Q: What is the target, and where is the site?

A: It is ThiS, a small bacterial sulfur carrier protein. The site spans a helix, the loop after it, a second short helix and nearby strands.

Q: The target sequence is: MKLTINGEDREVAGGTVLALLAELGLNPAATVVEHNHEIVERAAYQETALAEGDVLELVRIVGGG

The starting antibody Fv, numbered sequentially along each chain, is: VH: QVQLVQSGAEVKKPGSSVKVSCKASGGSISDDPISWVRQAPGQGLEWMGWIVLIIEYTNYAQKFQGRVIITADESSNTAYMELNSLKSEDTAVYYCAKLSIYQDSIDDFGDFEYKDIWGQGTMVTVSS VL: DIVLTQTPLSLPVSLGDQASISCRSSQSLLYSLGNTYLHWYLQKPGQSPKLLIYKASNRASGVPDRFSGSGSGTDFTLKISRVEAEDLGVYFCSQGDLYGTTTFGAGTKLELK

A model of the two together, with the target as the first chain:
């Protein structure tokens, strides 16, 4: 599956937003996801499906230690 | 520092249920996976399931599906594992563990570090 | 379910020996981005388990460099270049990504000869 992630094309396994974050090694609690120009709520990561050519912006949240 | 403190040992009869607590201090219960792992006397480790509260995600090992309920309460900063329909084979030490992910830069996908914190374990004895 | 097979189940050593522990997976653990979610834990006598190696070859924080992990696909190895007394205990391999299912090998007891 080919996605645009942070402005770069990438070949990934795909699936859900949660599966993508796991594949990329990103902590979902520390990551904000914009999927096709809409913010995905964290509670929706496991149910939000990805499609070929989707555009994602992934932003790390700098949290307290 | 982050610490996980579990509830005390329990003795149970077959057919009953047990609910073990795992309280975090120095960090949140909600933002990392909380795993439950058990170890029968003289045996290896057996994963039971995860909870990641902030994304409302639970996942159970198939062996325990239908008998285990893993929950968490953000206000008390405590995770729980409930095991129903207990059998003598369920006699074990039950551990909770918190797995944290560190990533120095978001630019290097797949370049991340794990850290773990384990509770002290809770002995559950199931006997008639 | 992915099955992890550890060998040997018991490994008697003298202090200062090199030790080698094998973990074989029933399925390839290589993911599309080259990550391998195979991990090693040490459980010392009377203690909780503790992460030793993550993603096949990365030492967890505070783990001495005498520990090394290697392998990919289905065959993995943990090596200790010179065993010290604090290294005695049971070693478990484990597989799992961040949010999927997890399995453990049966364990390898590292003990004095």
């Amino acid at each position: 599956m080919k996605l645009t992630i942070n402005g770069e094309d990438r070949e990934v396994a795909g699936g859900t937003v949660l599966a993508l974050l796991a594949e990329l090694g990103l902590n979902p609690a520390a990551t904000v996801v914009e999927h096709n120009h809409e913010i995905v709520e964290r509670a929706a990561y496991q149910e939000t499906a990805l499609a070929e050519g989707d555009v994602l912006e992934l932003v790390r949240i700098v949290g307290g230690g | 520092q982050v610490q996980l403190v579990q509830s005390g040992a329990e003795v149970k009869k077959p057919g009953s249920s047990v609910k073990v607590s795992c309280k975090a201090s120095g960090g949140s219960i909600s933002d990392d996976p909380i795993s439950w792992v058990r170890q029968a006397p003289g045996q290896g480790l057996e994963w039971m399931g995860w909870i990641v509260l902030i994304i409302e995600y639970t996942n159970y090992a198939q062996k325990f599906q239908g008998r285990v309920i893993i929950t968490a309460d953000e206000s008390s900063n405590t995770a729980y594992m409930e095991l129903n329909s207990l059998k003598s084979e369920d006699t074990a030490v039950y551990y909770c563990a918190k797995l944290s992910i560190y990533q120095d830069s978001i630019d290097d996908f797949g370049d991340f570090e794990y850290k773990d914190i384990w509770g002290q374990g809770t002995m559950v004895t199931v006997s008639s | 379910d992915i099955v992890l097979t550890q060998t040997p189940l018991s490994l008697p050593v003298s202090l200062g020996d090199q030790a080698s522990i094998s973990c074989r997976s029933s399925q390839s653990l290589l993911y599309s981005l080259g990550n391998t979610y195979l991990h090693w834990y040490l459980q010392k006598p009377g203690q909780s388990p503790k992460l030793l190696i993550y993603k096949a070859s990365n030492r967890a924080s505070g783990v001495p460099d005498r520990f090394s992990g290697s392998g990919s696909g289905t065959d993995f190895t943990l090596k200790i270049s010179r065993v010290e007394a604090e290294d005695l205990g049971v070693y478990f391999c484990s597989q799992g990504d961040l949010y999927g299912t997890t399995t453990f090998g049966a364990g390898t007891k590292l003990e004095l000869k």

How should I read your answers?

A: Every structure and effect here is a prediction, and none rests on binding measurements. Each design is compared with the current lead, initially the starting Fv, which has no reliably modelled pose.

Q: What does heavy-chain I106F in CDR-H3 plus light-chain L33N in CDR-L1 do?

A: The pair is predicted to bind more weakly and is dropped. One replacement adds an aromatic ring and the other a polar amide, but without a dependable pose, contacts cannot explain the loss.

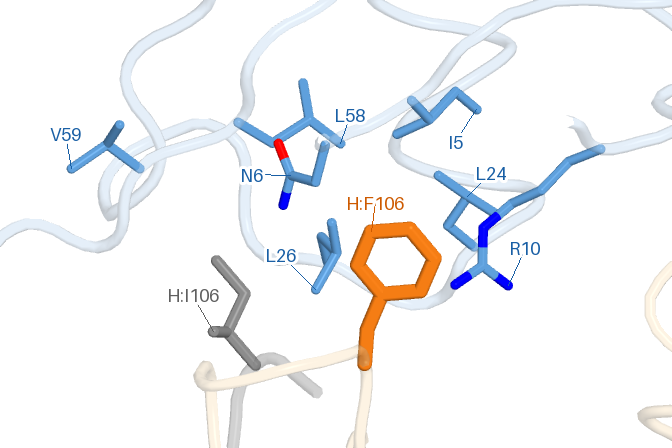
Heavy-chain I106F near target I5, L24 and L26, with the old side chain gray, the new one orange and target residues blue. Here and below, any dashes link polar atoms that lie close in one sampled model; a bond that most other predictions lack is treated as absent in the text.

Q: And heavy-chain D31G+I101W, in CDR-H1 and CDR-H3?

A: Predicted binding is about the same. The new W101 rests against target L26 and N27, and G31 grazes target N27 and A29. These contacts bring no clear gain, so the starting Fv remains the current lead.

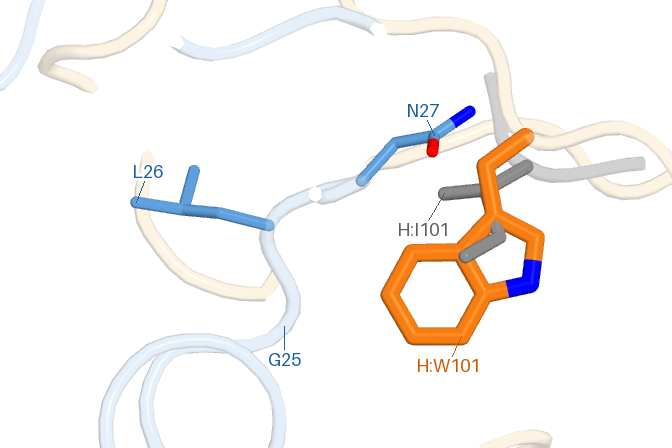
Heavy-chain I101W beside target G25, L26 and N27.

Q: What about heavy-chain D32Y+Q103Y, in the same loops?

A: This design is predicted to bind more weakly and is set aside. The tyrosines add bulk, but the Fv still finds no settled position, so neither can be singled out.

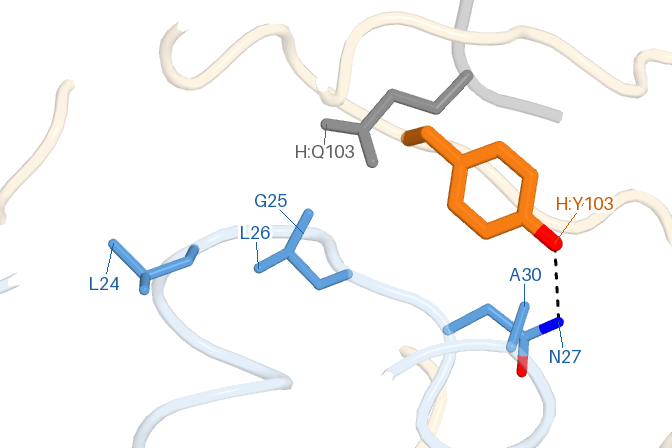
Heavy-chain Q103Y near target L24, G25, L26 and N27.

Q: How does heavy-chain F109Y in CDR-H3 fare?

A: It leaves predicted binding essentially unchanged and is not kept. The pose is uncertain with or without the added hydroxyl, so this says little about the position.

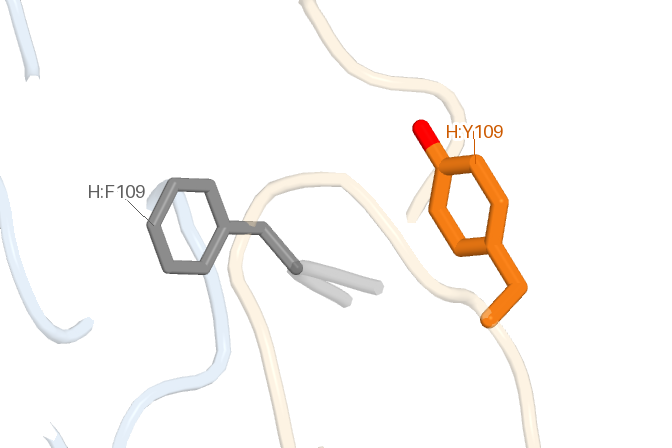
Heavy-chain F109Y, with the old binder laid onto the new pose and no target residue close enough to draw.

Q: What happens with heavy-chain D31Y+V52F, in CDR-H1 and CDR-H2?

A: The design is predicted to bind more tightly and becomes the current lead. A defined pose appears: Y31 lies against target A29 and hydrogen-bonds through its backbone to target N27, while F52 packs against target P28. Aromatic rings plausibly suit the loop's nonpolar alanine and proline, though the replacements share the credit.

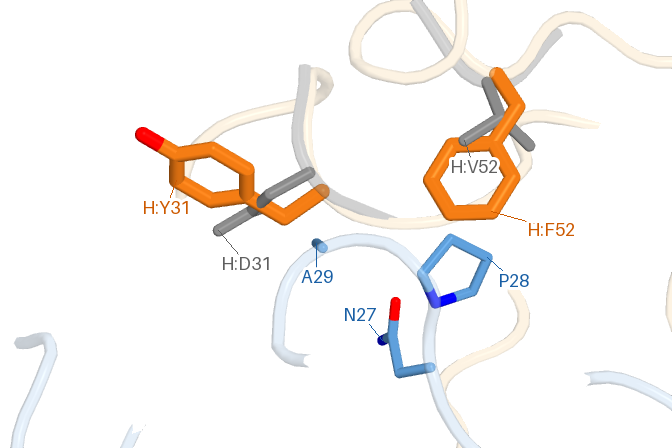
Heavy-chain D31Y+V52F beside target N27, P28 and A29.

Q: And heavy-chain D104G in CDR-H3 plus light-chain L33G?

A: Together they are predicted to bind more weakly, and neither is kept. Heavy-chain D104 had a backbone hydrogen bond to target R60, and light-chain L33 sat against target E23 and L24. Now the pose is uncertain again. Glycine removes packing surface and loosens loops, and either effect could contribute.

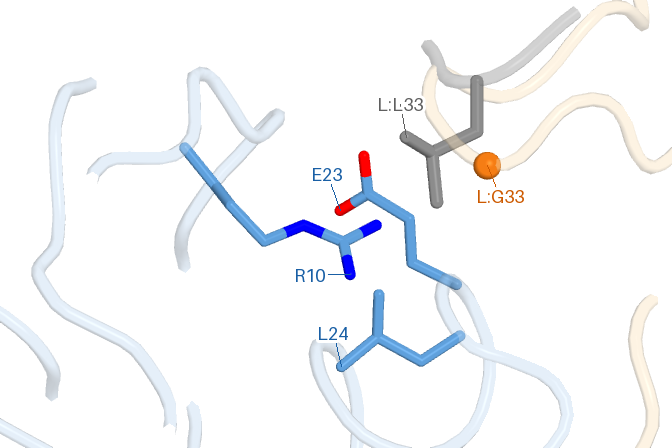
Light-chain L33G near target R10, E23 and L24.

Q: What does heavy-chain Y57T in CDR-H2 do?

A: With it, the Fv is predicted to bind more tightly, making it the current lead. Threonine packs against target Q46 as tyrosine did, and light-chain N35 gains a hydrogen bond to the backbone of target E23. The smaller side chain may let the whole Fv seat better.

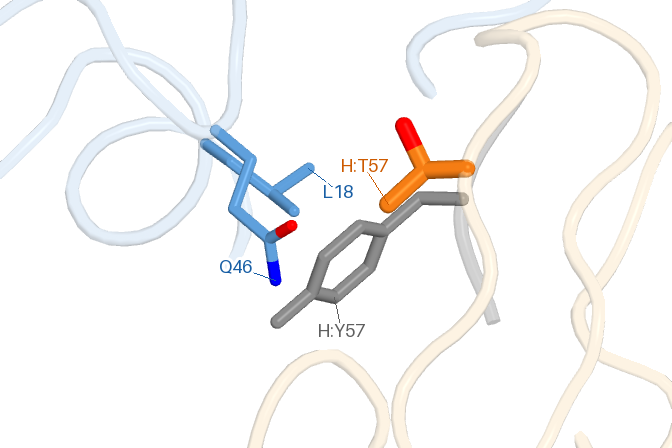
Heavy-chain Y57T near target L18 and Q46.

Q: And heavy-chain I55E, in the same loop?

A: That design is predicted to bind far more weakly, so I55 stays. Isoleucine nestles among target L18, P28 and R42, whereas glutamate leaves no reliable pose. Despite the nearby arginine, this patch seems to need a hydrophobic side chain, probably because burying a charge is costly.

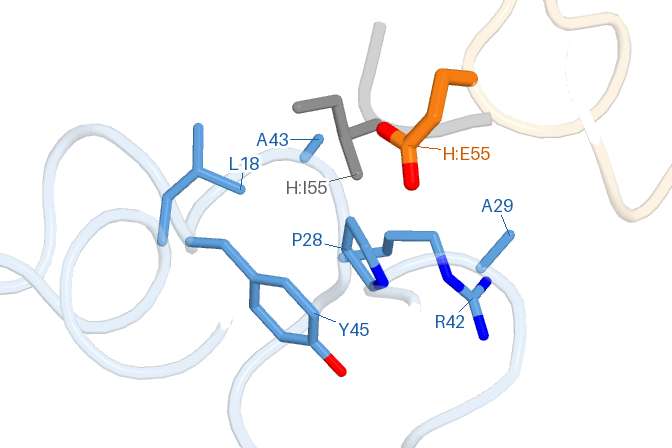
Heavy-chain I55E among target L18, P28 and R42.

Q: How about heavy-chain Q103N plus light-chain A60S in CDR-L2?

A: This pair is predicted to bind more tightly and gives the new current lead. Heavy-chain Q103 only brushed target L24, G25 and L26. The shorter N103 hydrogen-bonds to the backbone of target G25 and, through its own backbone, to target R60. Heavy-chain I106 loses its packing on target R60, and light-chain S32 its bond to the target A13 backbone. Light-chain position 60 has no lasting contact either way, so Q103N is the likelier cause, though it is not isolated.

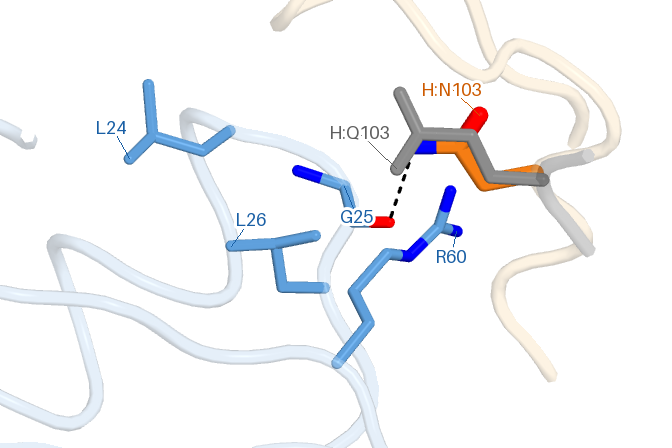
Heavy-chain Q103N with target L24, G25, L26 and R60.

Q: What does heavy-chain D32Y do on its own?

A: The Fv is predicted to bind far more weakly, so D32 stays. Aspartate hydrogen-bonds to target N27, while tyrosine holds no steady contact. Heavy-chain Y31 also loses its bond to target N27, and heavy-chain N103 its bonds to target G25 and R60. The small carboxylate appears to anchor a wider network.

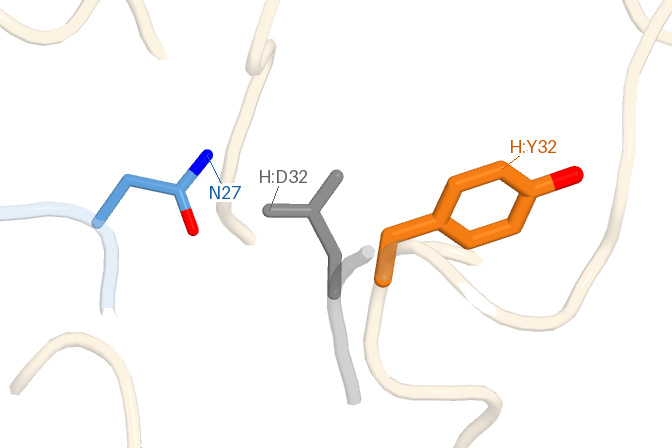
Heavy-chain D32Y beside target N27.

Q: And heavy-chain N59G in CDR-H2?

A: It is predicted to bind far more weakly and is dropped. N59 only skims target Q46, and glycine loses that touch. Heavy-chain N103 loses its bond to target G25, while light-chain S32 gains bonds to target E23 and the A13 backbone. The local contact hardly explains so large an effect; N59 may help shape its loop.

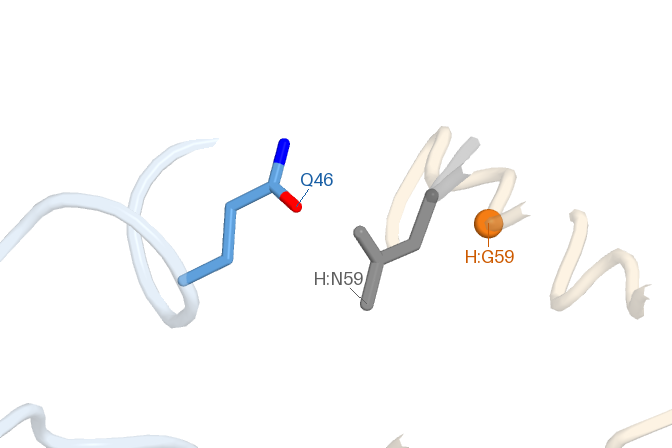
Heavy-chain N59G near target Q46.

Q: What about heavy-chain F109M plus light-chain L33N?

A: This combination is predicted to bind far more weakly, and the current lead stands. Heavy-chain F109 covers target I5, R10, L24 and L26, but methionine reaches only the leucines. Light-chain N33 trades packing on target E23 for a hydrogen bond to its backbone, which light-chain N35 loses. A less completely filled hydrophobic patch is a plausible cause, but the replacements cannot be separated.

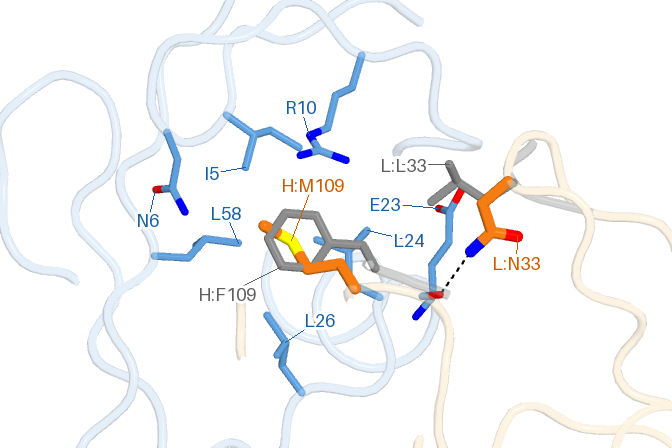
Heavy-chain F109M and light-chain L33N with target I5, R10, E23, L24 and L26.

Q: And heavy-chain I54L+N59D, both in CDR-H2?

A: The design is predicted to bind far more weakly and is discarded. L54 packs against target A29 as isoleucine did, heavy-chain F52 now reaches A29 too, and D59 gains a hydrogen bond to target Q46. However, heavy-chain N103 loses its backbone bond to target R60. These changes do not readily explain the size of the drop.

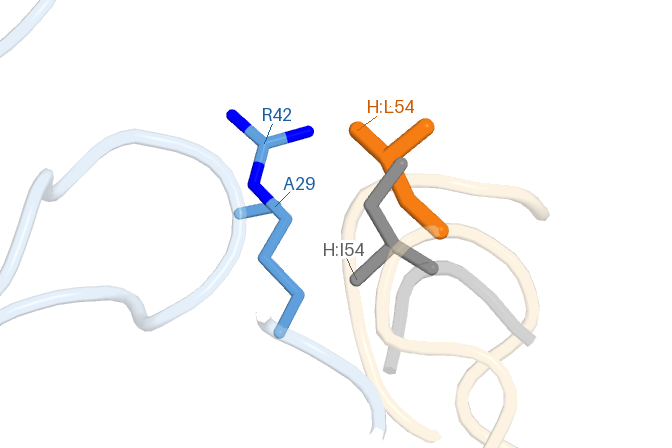
Heavy-chain I54L near target A29 and R42.

Q: How does heavy-chain T57E plus light-chain L33K fare?

A: The pair is predicted to bind more weakly and is not adopted. Heavy-chain E57 still packs against target Q46 but sits near the negative target E47, where repulsion is likely. Light-chain K33 loses leucine's contact with target E23 despite its complementary charge. Light-chain S32 gains contacts with target A13 and E23, but the bonds from heavy-chain N103 to target R60 and light-chain N35 to target E23 disappear. Either replacement could be responsible.

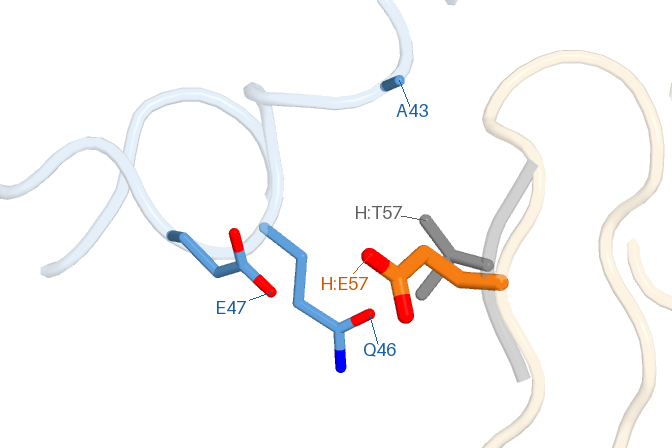
Heavy-chain T57E near target A43, Q46 and E47.

Q: What does light-chain Y31R in CDR-L1 do?

A: It is predicted to bind more tightly and becomes the current lead. Tyrosine grazed target A13; arginine grazes both A13 and E23, while light-chain N35 loses its bond to the target E23 backbone. Attraction to that glutamate may help, but no salt bridge appears, and such light contacts explain little.

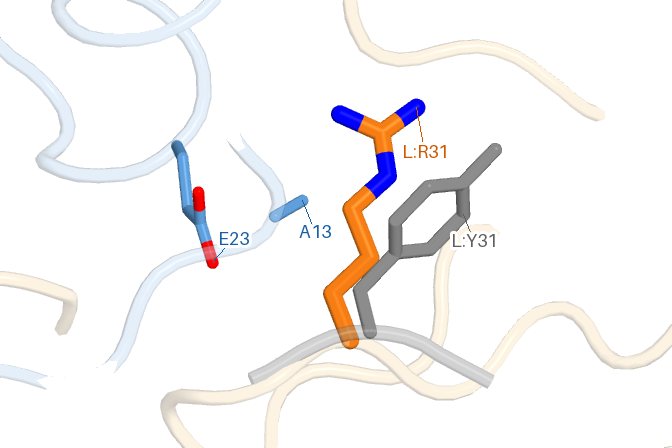
Light-chain Y31R near target A13 and E23.

Q: Which design is best overall?

A: The one carrying heavy-chain D31Y+V52F+Y57T+Q103N and light-chain Y31R+A60S. It is predicted to bind far more tightly than the starting Fv, with a confidently modelled interface.

Its sequence is: VH: QVQLVQSGAEVKKPGSSVKVSCKASGGSISYDPISWVRQAPGQGLEWMGWIFLIIETTNYAQKFQGRVIITADESSNTAYMELNSLKSEDTAVYYCAKLSIYNDSIDDFGDFEYKDIWGQGTMVTVSS VL: DIVLTQTPLSLPVSLGDQASISCRSSQSLLRSLGNTYLHWYLQKPGQSPKLLIYKASNRSSGVPDRFSGSGSGTDFTLKISRVEAEDLGVYFCSQGDLYGTTTFGAGTKLELK

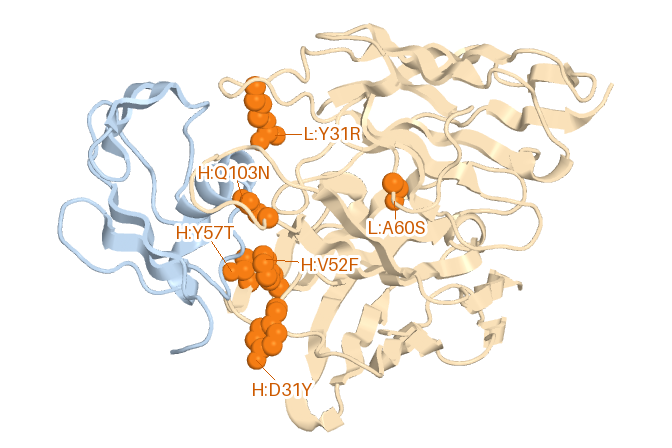
The final complex, with the target pale blue, the binder pale orange and side chains that differ from the start as orange spheres.

Q: What does this target want from a binder?

A: The predictions favor hydrophobic packing bordered by short polar side chains. On the heavy chain, aromatic Y31 and F52 cover target A29 and P28, aliphatic I55 fills the patch at target L18, P28 and R42, and F109 spans target I5, R10, L24 and L26. Heavy-chain W50 and light-chain Y99 add packing on target L18.

Around that core, heavy-chain D32 hydrogen-bonds to target N27 and N103 to the target G25 backbone, while the backbones of heavy-chain S105 and G110 bond to target R60 and L24. The predictions also prefer threonine to tyrosine at heavy-chain 57, asparagine at heavy-chain 59, and arginine at light-chain 31, near target E23.

They disfavor glutamate at heavy-chain 55, tyrosine at heavy-chain 32 and glycine at heavy-chain 59. Less certainly, since these changes come only in pairs, they argue against a negative charge near target E47, methionine at heavy-chain 109, and replacing light-chain L33 with glycine or a polar residue.